Target, a bacterial response regulator or one domain of it: MHLTIEKENLVVKRGDEVINLTKREYELLLTLMENINVVLARDVLLNKVWGYESEVETNVVDVYIRYLRNKIDRPGEKSYIQTVRGTGYVIRS

Starting binder, a nanobody: QVQLVESVGGLVQPGDSLRLSCAASGPFSGNSYFAWFRQVPGKEREFVSHISSSGSPVYADSVEGRFTISRDSAKRTVYLQMNTLAPEDTAAYYCAASFLISIYIDRSSSYDSWGQGTLVTVSS

Here is the predicted structure of the unmutated complex.
Amino acid sequence: MHLTIEKENLVVKRGDEVINLTKREYELLLTLMENINVVLARDVLLNKVWGYESEVETNVVDVYIRYLRNKIDRPGEKSYIQTVRGTGYVIRS
Amino acid sequence: QVQLVESVGGLVQPGDSLRLSCAASGPFSGNSYFAWFRQVPGKEREFVSHISSSGSPVYADSVEGRFTISRDSAKRTVYLQMNTLAPEDTAAYYCAASFLISIYIDRSSSYDSWGQGTLVTVSS
């Protein structure tokens, strides 16, 4: 089963299963999927999803990545989202 | 619904460059994800390159460093700049599109709109 996003309707699916995400989770996943194979630094993700004027620390990105993984990943399989230690996150094709 | 029209290809010498364009029309073409595939007769279509709606490119290993995909949203056009062409690049080149995001960007089944193809021949 593969992960898809239909942007016009804000629908996230894994195969035929609709996955319900919060607004921040959706925006984070969309940002990663719009940049396949590009390692996005935590501060880049923070800026794109929470904005320049956010008072939130970069560790919020790590928390929301965990929330995403809990909702989209399949048990016993590698996560769709790779951690690049010390740098950030990537979705690879 | 998205209609795709590739530019005319050509016959070139090894080491030459060639730029292909793909004009997109129809609803949602500005939000589409685009790719280039190529096909040699008797073989499966081979992934060449992808560009997301935000302009982020991906390349097959065989073309990375030589080919560049780009898009001009105002003109609704996708380009493939092909540099340092070799006889192995001889193929029919196809523009493809989808408005669904999938992690399987290098699979032809991920795209629901296709151009008719344009022949690029690199003489040996």

The site spans the target's N-terminal residues M1 to E8, the helical L30, M33 and E34, the loop from N35 to V38, and Y80, I91 and S93. At the start, the binder's CDR1 and CDR2 gather around target E34, while CDR3 lies along the strand containing target I5. Numbering is sequential along each chain, with no antibody scheme. All structures and binding effects here come from computed models, not measurements. Each trial mutates the incumbent, the best design so far.

Trial 1. With I103→D in CDR3, the binder is predicted to bind far less avidly. I103 packs against target Y80, whereas the aspartate variant yields no reliable pose. A plausible reading is that a charged group is costly to bury against this aromatic surface.

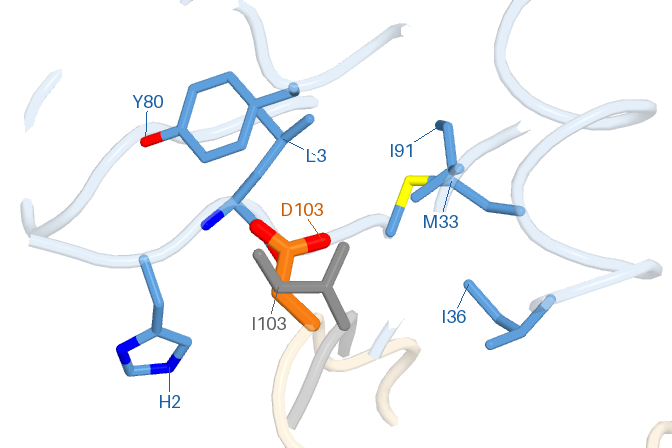
I103→D laid onto the incumbent's pose near target M33, Y80 and I91, with the old side chain gray, the new one orange and target residues blue. These views use one predicted model apiece and draw its polar contacts as dashes; only those that persist from model to model count as bonds in the text.

Trial 2. Carrying I105→L in CDR3, the modelled complex appears far less stable than the incumbent. I105 rests on target S93, and with leucine the binder cannot be placed with confidence. The two side chains are isomers, so isoleucine's β-branched shape may matter, though the contacts do not explain so large an effect.

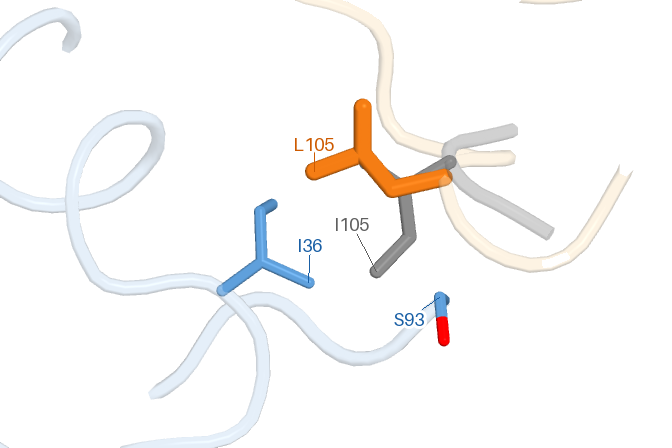
I105→L beside target I36 and S93.

Trial 3. Flagging F28→Y in CDR1 with S53→R in CDR2: predicted looser than the incumbent. Neither residue at 28 holds a steady target contact. S53 hydrogen-bonds to target K7 and E34, while arginine keeps only the backbone bond to E34. The pose shifts, bringing CDR3 onto target V11, V12 and K13 and costing contacts with E8 and E34. A long cation beside K7 is a likely cause, but the mutations are not separated.

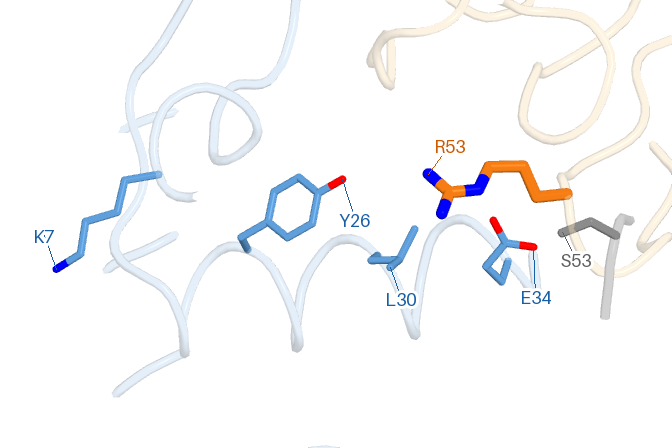
S53→R with target K7, Y26, L30 and E34.

Trial 4. The change is S53→T, and the computed verdict is neutral for binding. Threonine retains serine's hydrogen bonds to target K7 and E34, including the one from its backbone. A small hydroxyl side chain seems to suit this spot, with room for an extra methyl. The incumbent keeps serine.

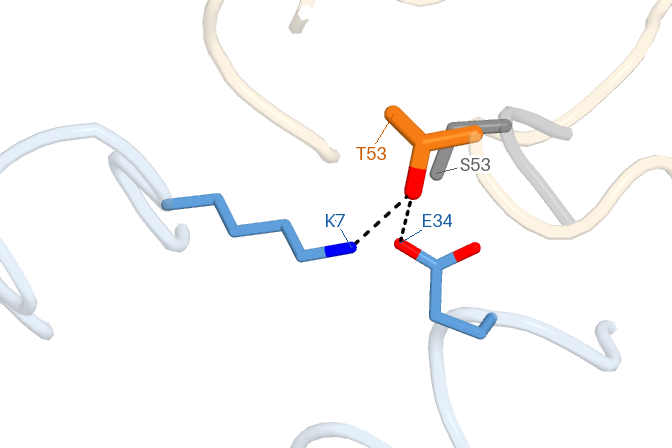
S53→T between target K7 and E34.

Trial 5. With S54→K in CDR2, the binder is expected to hold the target less avidly. S54 hydrogen-bonds to target E34 through both backbone and side chain. Lysine only packs against that glutamate, and binder N31 loses its bond to target E8. Opposite charges do not guarantee a salt bridge, and this long cation may disturb the neighbouring contacts.

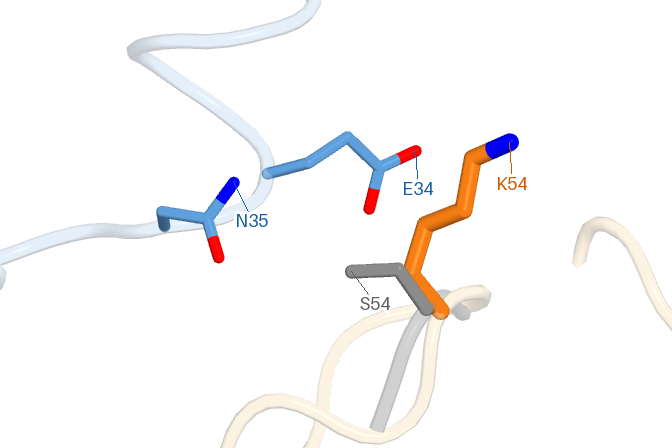
S54→K near target E34 and N35.

Trial 6. Carrying I101→P in CDR3, the complex is predicted to be far less stable. I101 makes a backbone-to-backbone hydrogen bond with target I5 and packs on I5 and M33. No dependable pose emerges for the variant. Proline lacks an amide hydrogen and restricts the backbone, so it probably prevents pairing with the target strand.

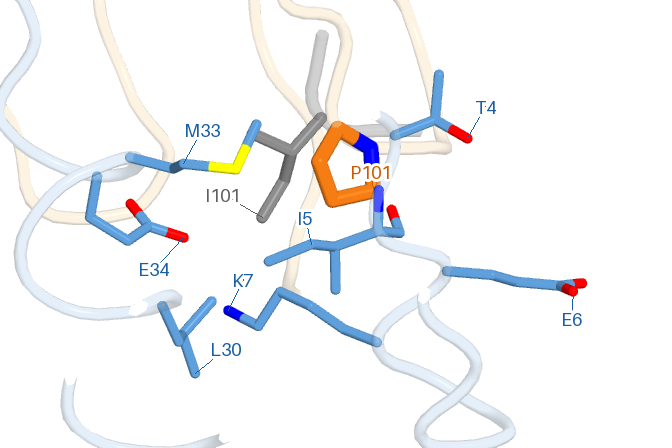
I101→P laid onto the incumbent's pose, with target I5, L30, M33 and E34.

Trial 7. Flagging S56→K in CDR2: probably looser than the incumbent, by prediction. Serine sits against target N35, but lysine only grazes E34 and N35. Binder I103 gains packing on target L3 and I91, yet the backbone bonds from S53 and S54 to E34 disappear, along with the bond from N31 to E8. The larger side chain seems to unseat CDR2.

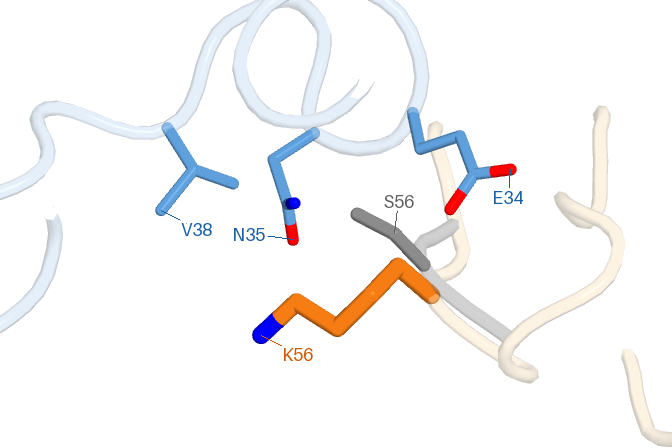
S56→K near target E34, N35 and V38.

Trial 8. The change is I101→L, and the predicted verdict is stabilizing. The backbone bond to target I5 survives, while side-chain packing moves from I5 and M33 to M33 and E34. Leucine branches farther from the backbone, which may let it fit the helix better while preserving the strand pairing. This variant becomes the incumbent.

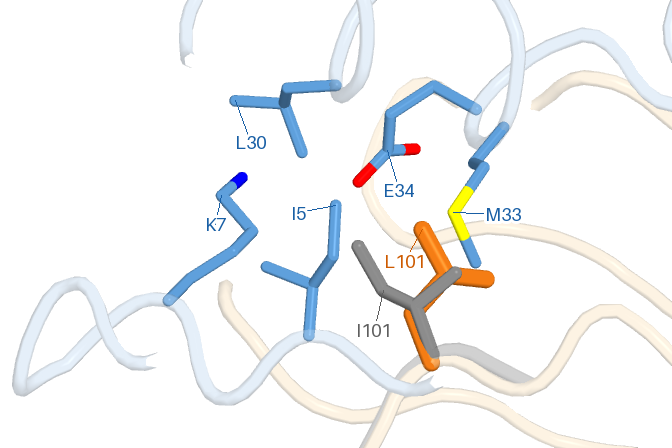
I101→L among target I5, K7, L30, M33 and E34.

Trial 9. With Y33→V in CDR1 and I103→Q in CDR3, predicted binding is far weaker. In the incumbent, binder Y33 hydrogen-bonds to and packs on target E34. I103 pairs its backbone with target L3 and packs on M33, Y80 and I91. The double mutant has no trustworthy pose. A polar residue on that hydrophobic patch echoes trial 1, but losing the tyrosine could matter as much.

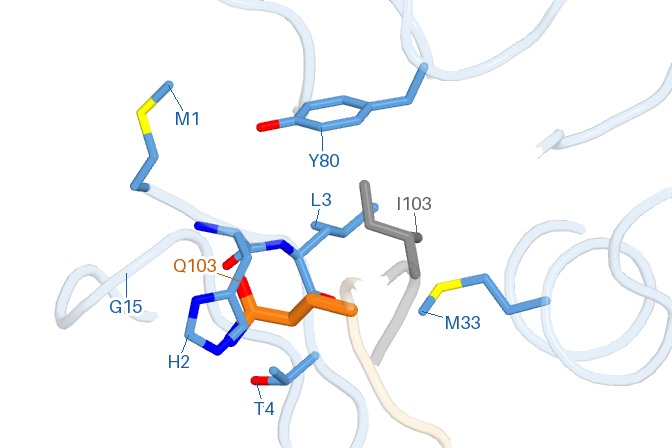
I103→Q laid onto the incumbent's pose, with target L3, M33 and Y80.

Trial 10. Carrying S54→T, the modelled complex appears about as stable as the incumbent. Threonine keeps the backbone bond to target E34 and replaces the side-chain bond with packing. The serine's side-chain bond therefore looks dispensable. The incumbent is unchanged.

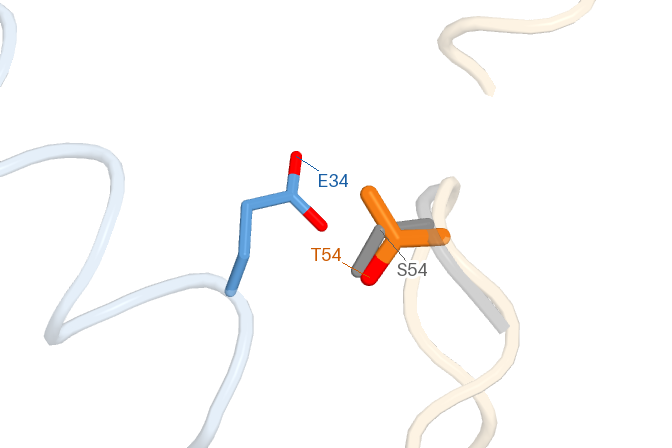
S54→T against target E34.

Trial 11. Flagging S54→H with Y104→L in CDR3: predicted to be indistinguishable from the incumbent. Like threonine, histidine keeps the backbone bond to target E34 and packs on it. Y104 lies against target H2, whereas leucine finds no lasting contact. Both mutations seem tolerated, unless their effects cancel, and neither is kept.

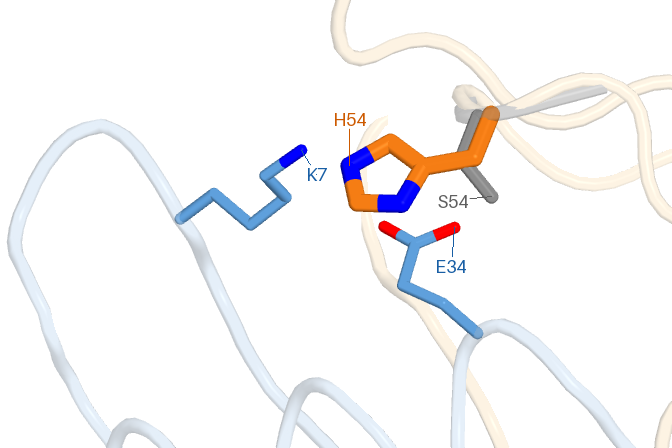
S54→H near target K7 and E34.

Trial 12. The change is L100→I in CDR3, and the computed verdict is stabilizing. Leucine packs on target E6, while isoleucine reaches both T4 and E6. β-branched residues favor extended backbones, so isoleucine may also steady the segment that pairs with the target strand. I100 joins L101 in the incumbent.

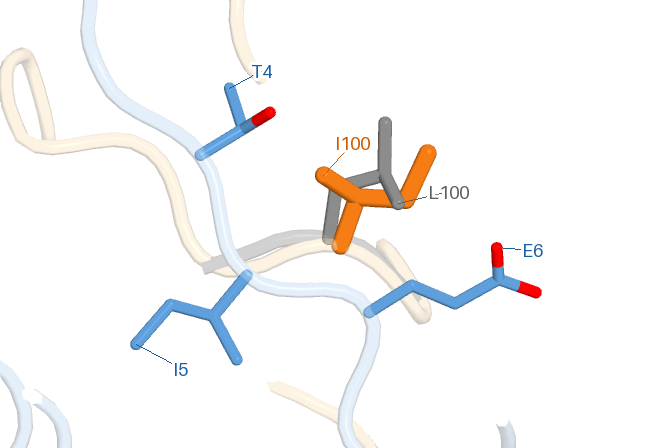
L100→I alongside target T4, I5 and E6.

Trial 13. With S54→V and V58→N in CDR2, the binder is predicted to bind more avidly. Valine gives up serine's hydrogen bonds to target E34 and packs there instead. At 58, packing on target I36 gives way to hydrogen bonds with the I36 backbone and with N37. Binder I103 also packs on target M33 in this model. The asparagine's new bonds are an attractive explanation, but neither mutation is tested alone. Since valine is accommodated at 54, lost hydrogen bonds alone probably do not explain the lysine result in trial 5. Both mutations are carried forward.

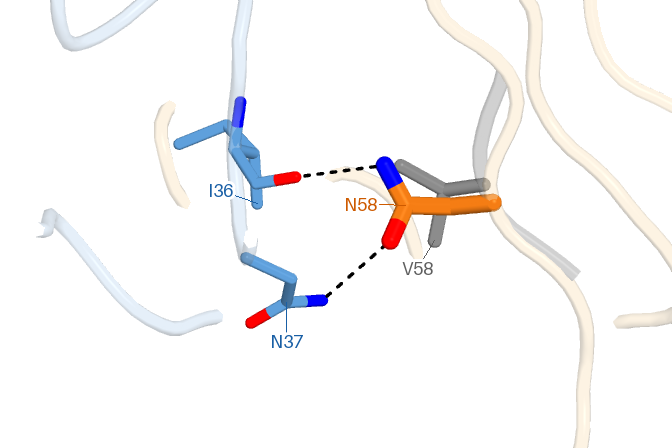
V58→N beside target I36 and N37.

Trial 14. Carrying N31→L in CDR1 and the reversion L101→I, the computed complex appears less stable than the incumbent. N31 by now hydrogen-bonds to and packs on target K7, which leucine hardly reaches. I101 keeps the backbone bond to I5 but packs on K7 and M33 instead of M33 and E34. Binder Y33 switches its hydrogen bond from E34 to the target M33 backbone, and S52 and S53 also lose bonds to E34. Trial 8 already favors leucine at 101, so the cost of N31→L itself is uncertain.

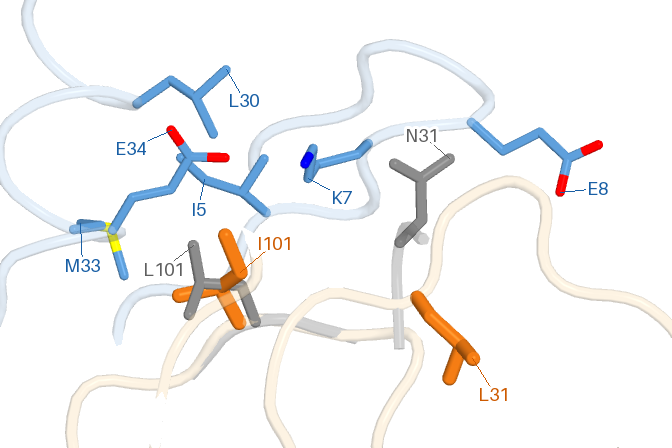
N31→L and L101→I with target I5, K7, E8, M33 and E34.

Trial 15. Flagging N58→D with Y104→N: predicted far looser than the incumbent. Aspartate keeps the bond to target N37 but loses the one to the I36 backbone, plausibly because it lacks asparagine's donor group. Y104 covers target M1 and H2, while asparagine touches and hydrogen-bonds to H2 alone. Binder Y33 and S56 find new hydrogen bonds, but N31 leaves target K7 and Y33 loses its bond to E34. Either mutation could be responsible.

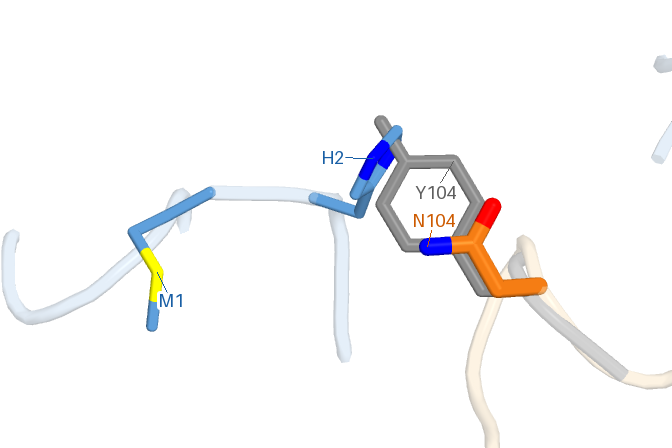
Y104→N near target M1 and H2.

Trial 16. The change is Y104→G, and the predicted verdict is strongly destabilizing. Packing on target M1 and H2 dwindles to a faint touch on H2. Binder N31 again leaves K7 and Y33 loses its bond to E34, despite new contacts with target I5, M33 and N35. Leucine was tolerated at 104 in trial 11 without steady target contact, so a bulky hydrophobic side chain may matter chiefly for holding CDR3 in shape.

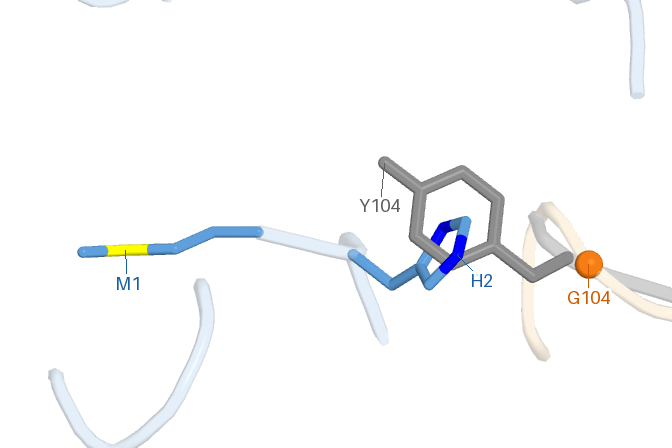
Y104→G near target M1 and H2.

Trial 17. With D112→S in CDR3, the binder is expected to bind about as before. Neither side chain makes steady contact with the target, which probably explains why removing the charge matters little. The incumbent keeps aspartate.

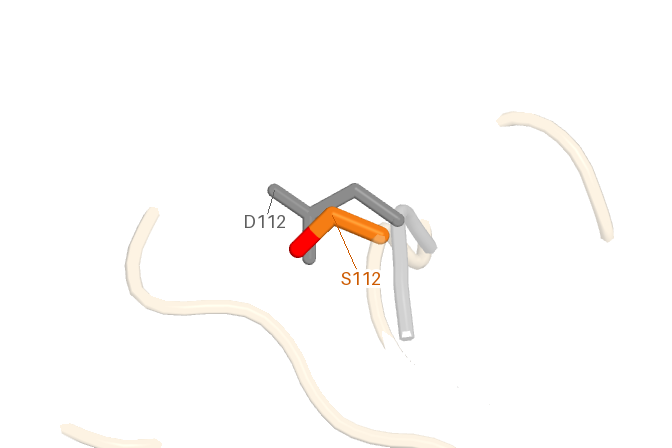
D112→S, with no target residue close enough to be drawn.

The best design overall is that of trial 13, carrying S54→V, V58→N, L100→I and L101 in place of I101. Its modelled interface is confident, and it is predicted to bind far better than the start.

Final binder: QVQLVESVGGLVQPGDSLRLSCAASGPFSGNSYFAWFRQVPGKEREFVSHISSVGSPNYADSVEGRFTISRDSAKRTVYLQMNTLAPEDTAAYYCAASFILSIYIDRSSSYDSWGQGTLVTVSS

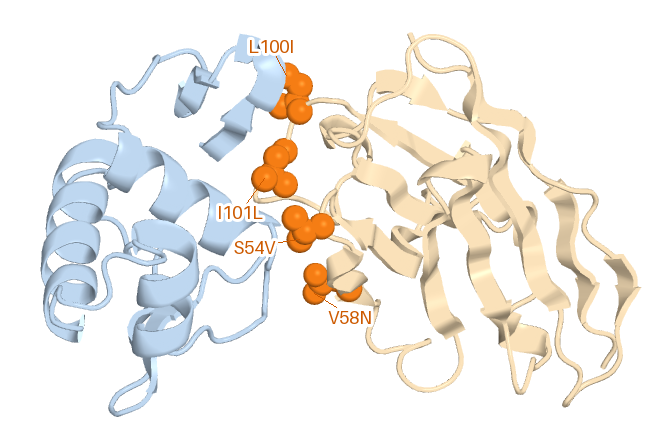
The final complex, with the target pale blue, the binder pale orange and side chains that differ from the start as orange spheres.

For this target, the predictions favor a CDR3 that pairs backbone to backbone with the N-terminal strand, through binder 101 to target I5 and binder 103 to target L3. Its side chains should be hydrophobic and of particular shapes: isoleucine at 100 over target T4, leucine at 101 against M33 and E34, isoleucine at 103 on L3, M33 and Y80, and isoleucine at 105 by I36 and S93. Position 104 appears to need bulk, such as tyrosine or perhaps leucine.

The other anchor is polar. Binder Y33, S52 and S53 hydrogen-bond to target E34, while N31 and S53 engage K7. The predictions favor a small hydroxyl side chain at 53 and accept several uncharged residues at 54. Asparagine at 58, bonding to target I36 and N37, is favored in combination with valine at 54.

The models argue against lysine at 54 or 56, proline at 101, aspartate at 103, glycine at 104 and leucine at 105. Arginine at 53, valine at 33, leucine at 31, aspartate at 58, glutamine at 103 and asparagine at 104 are also suspect, though each appears only alongside another mutation.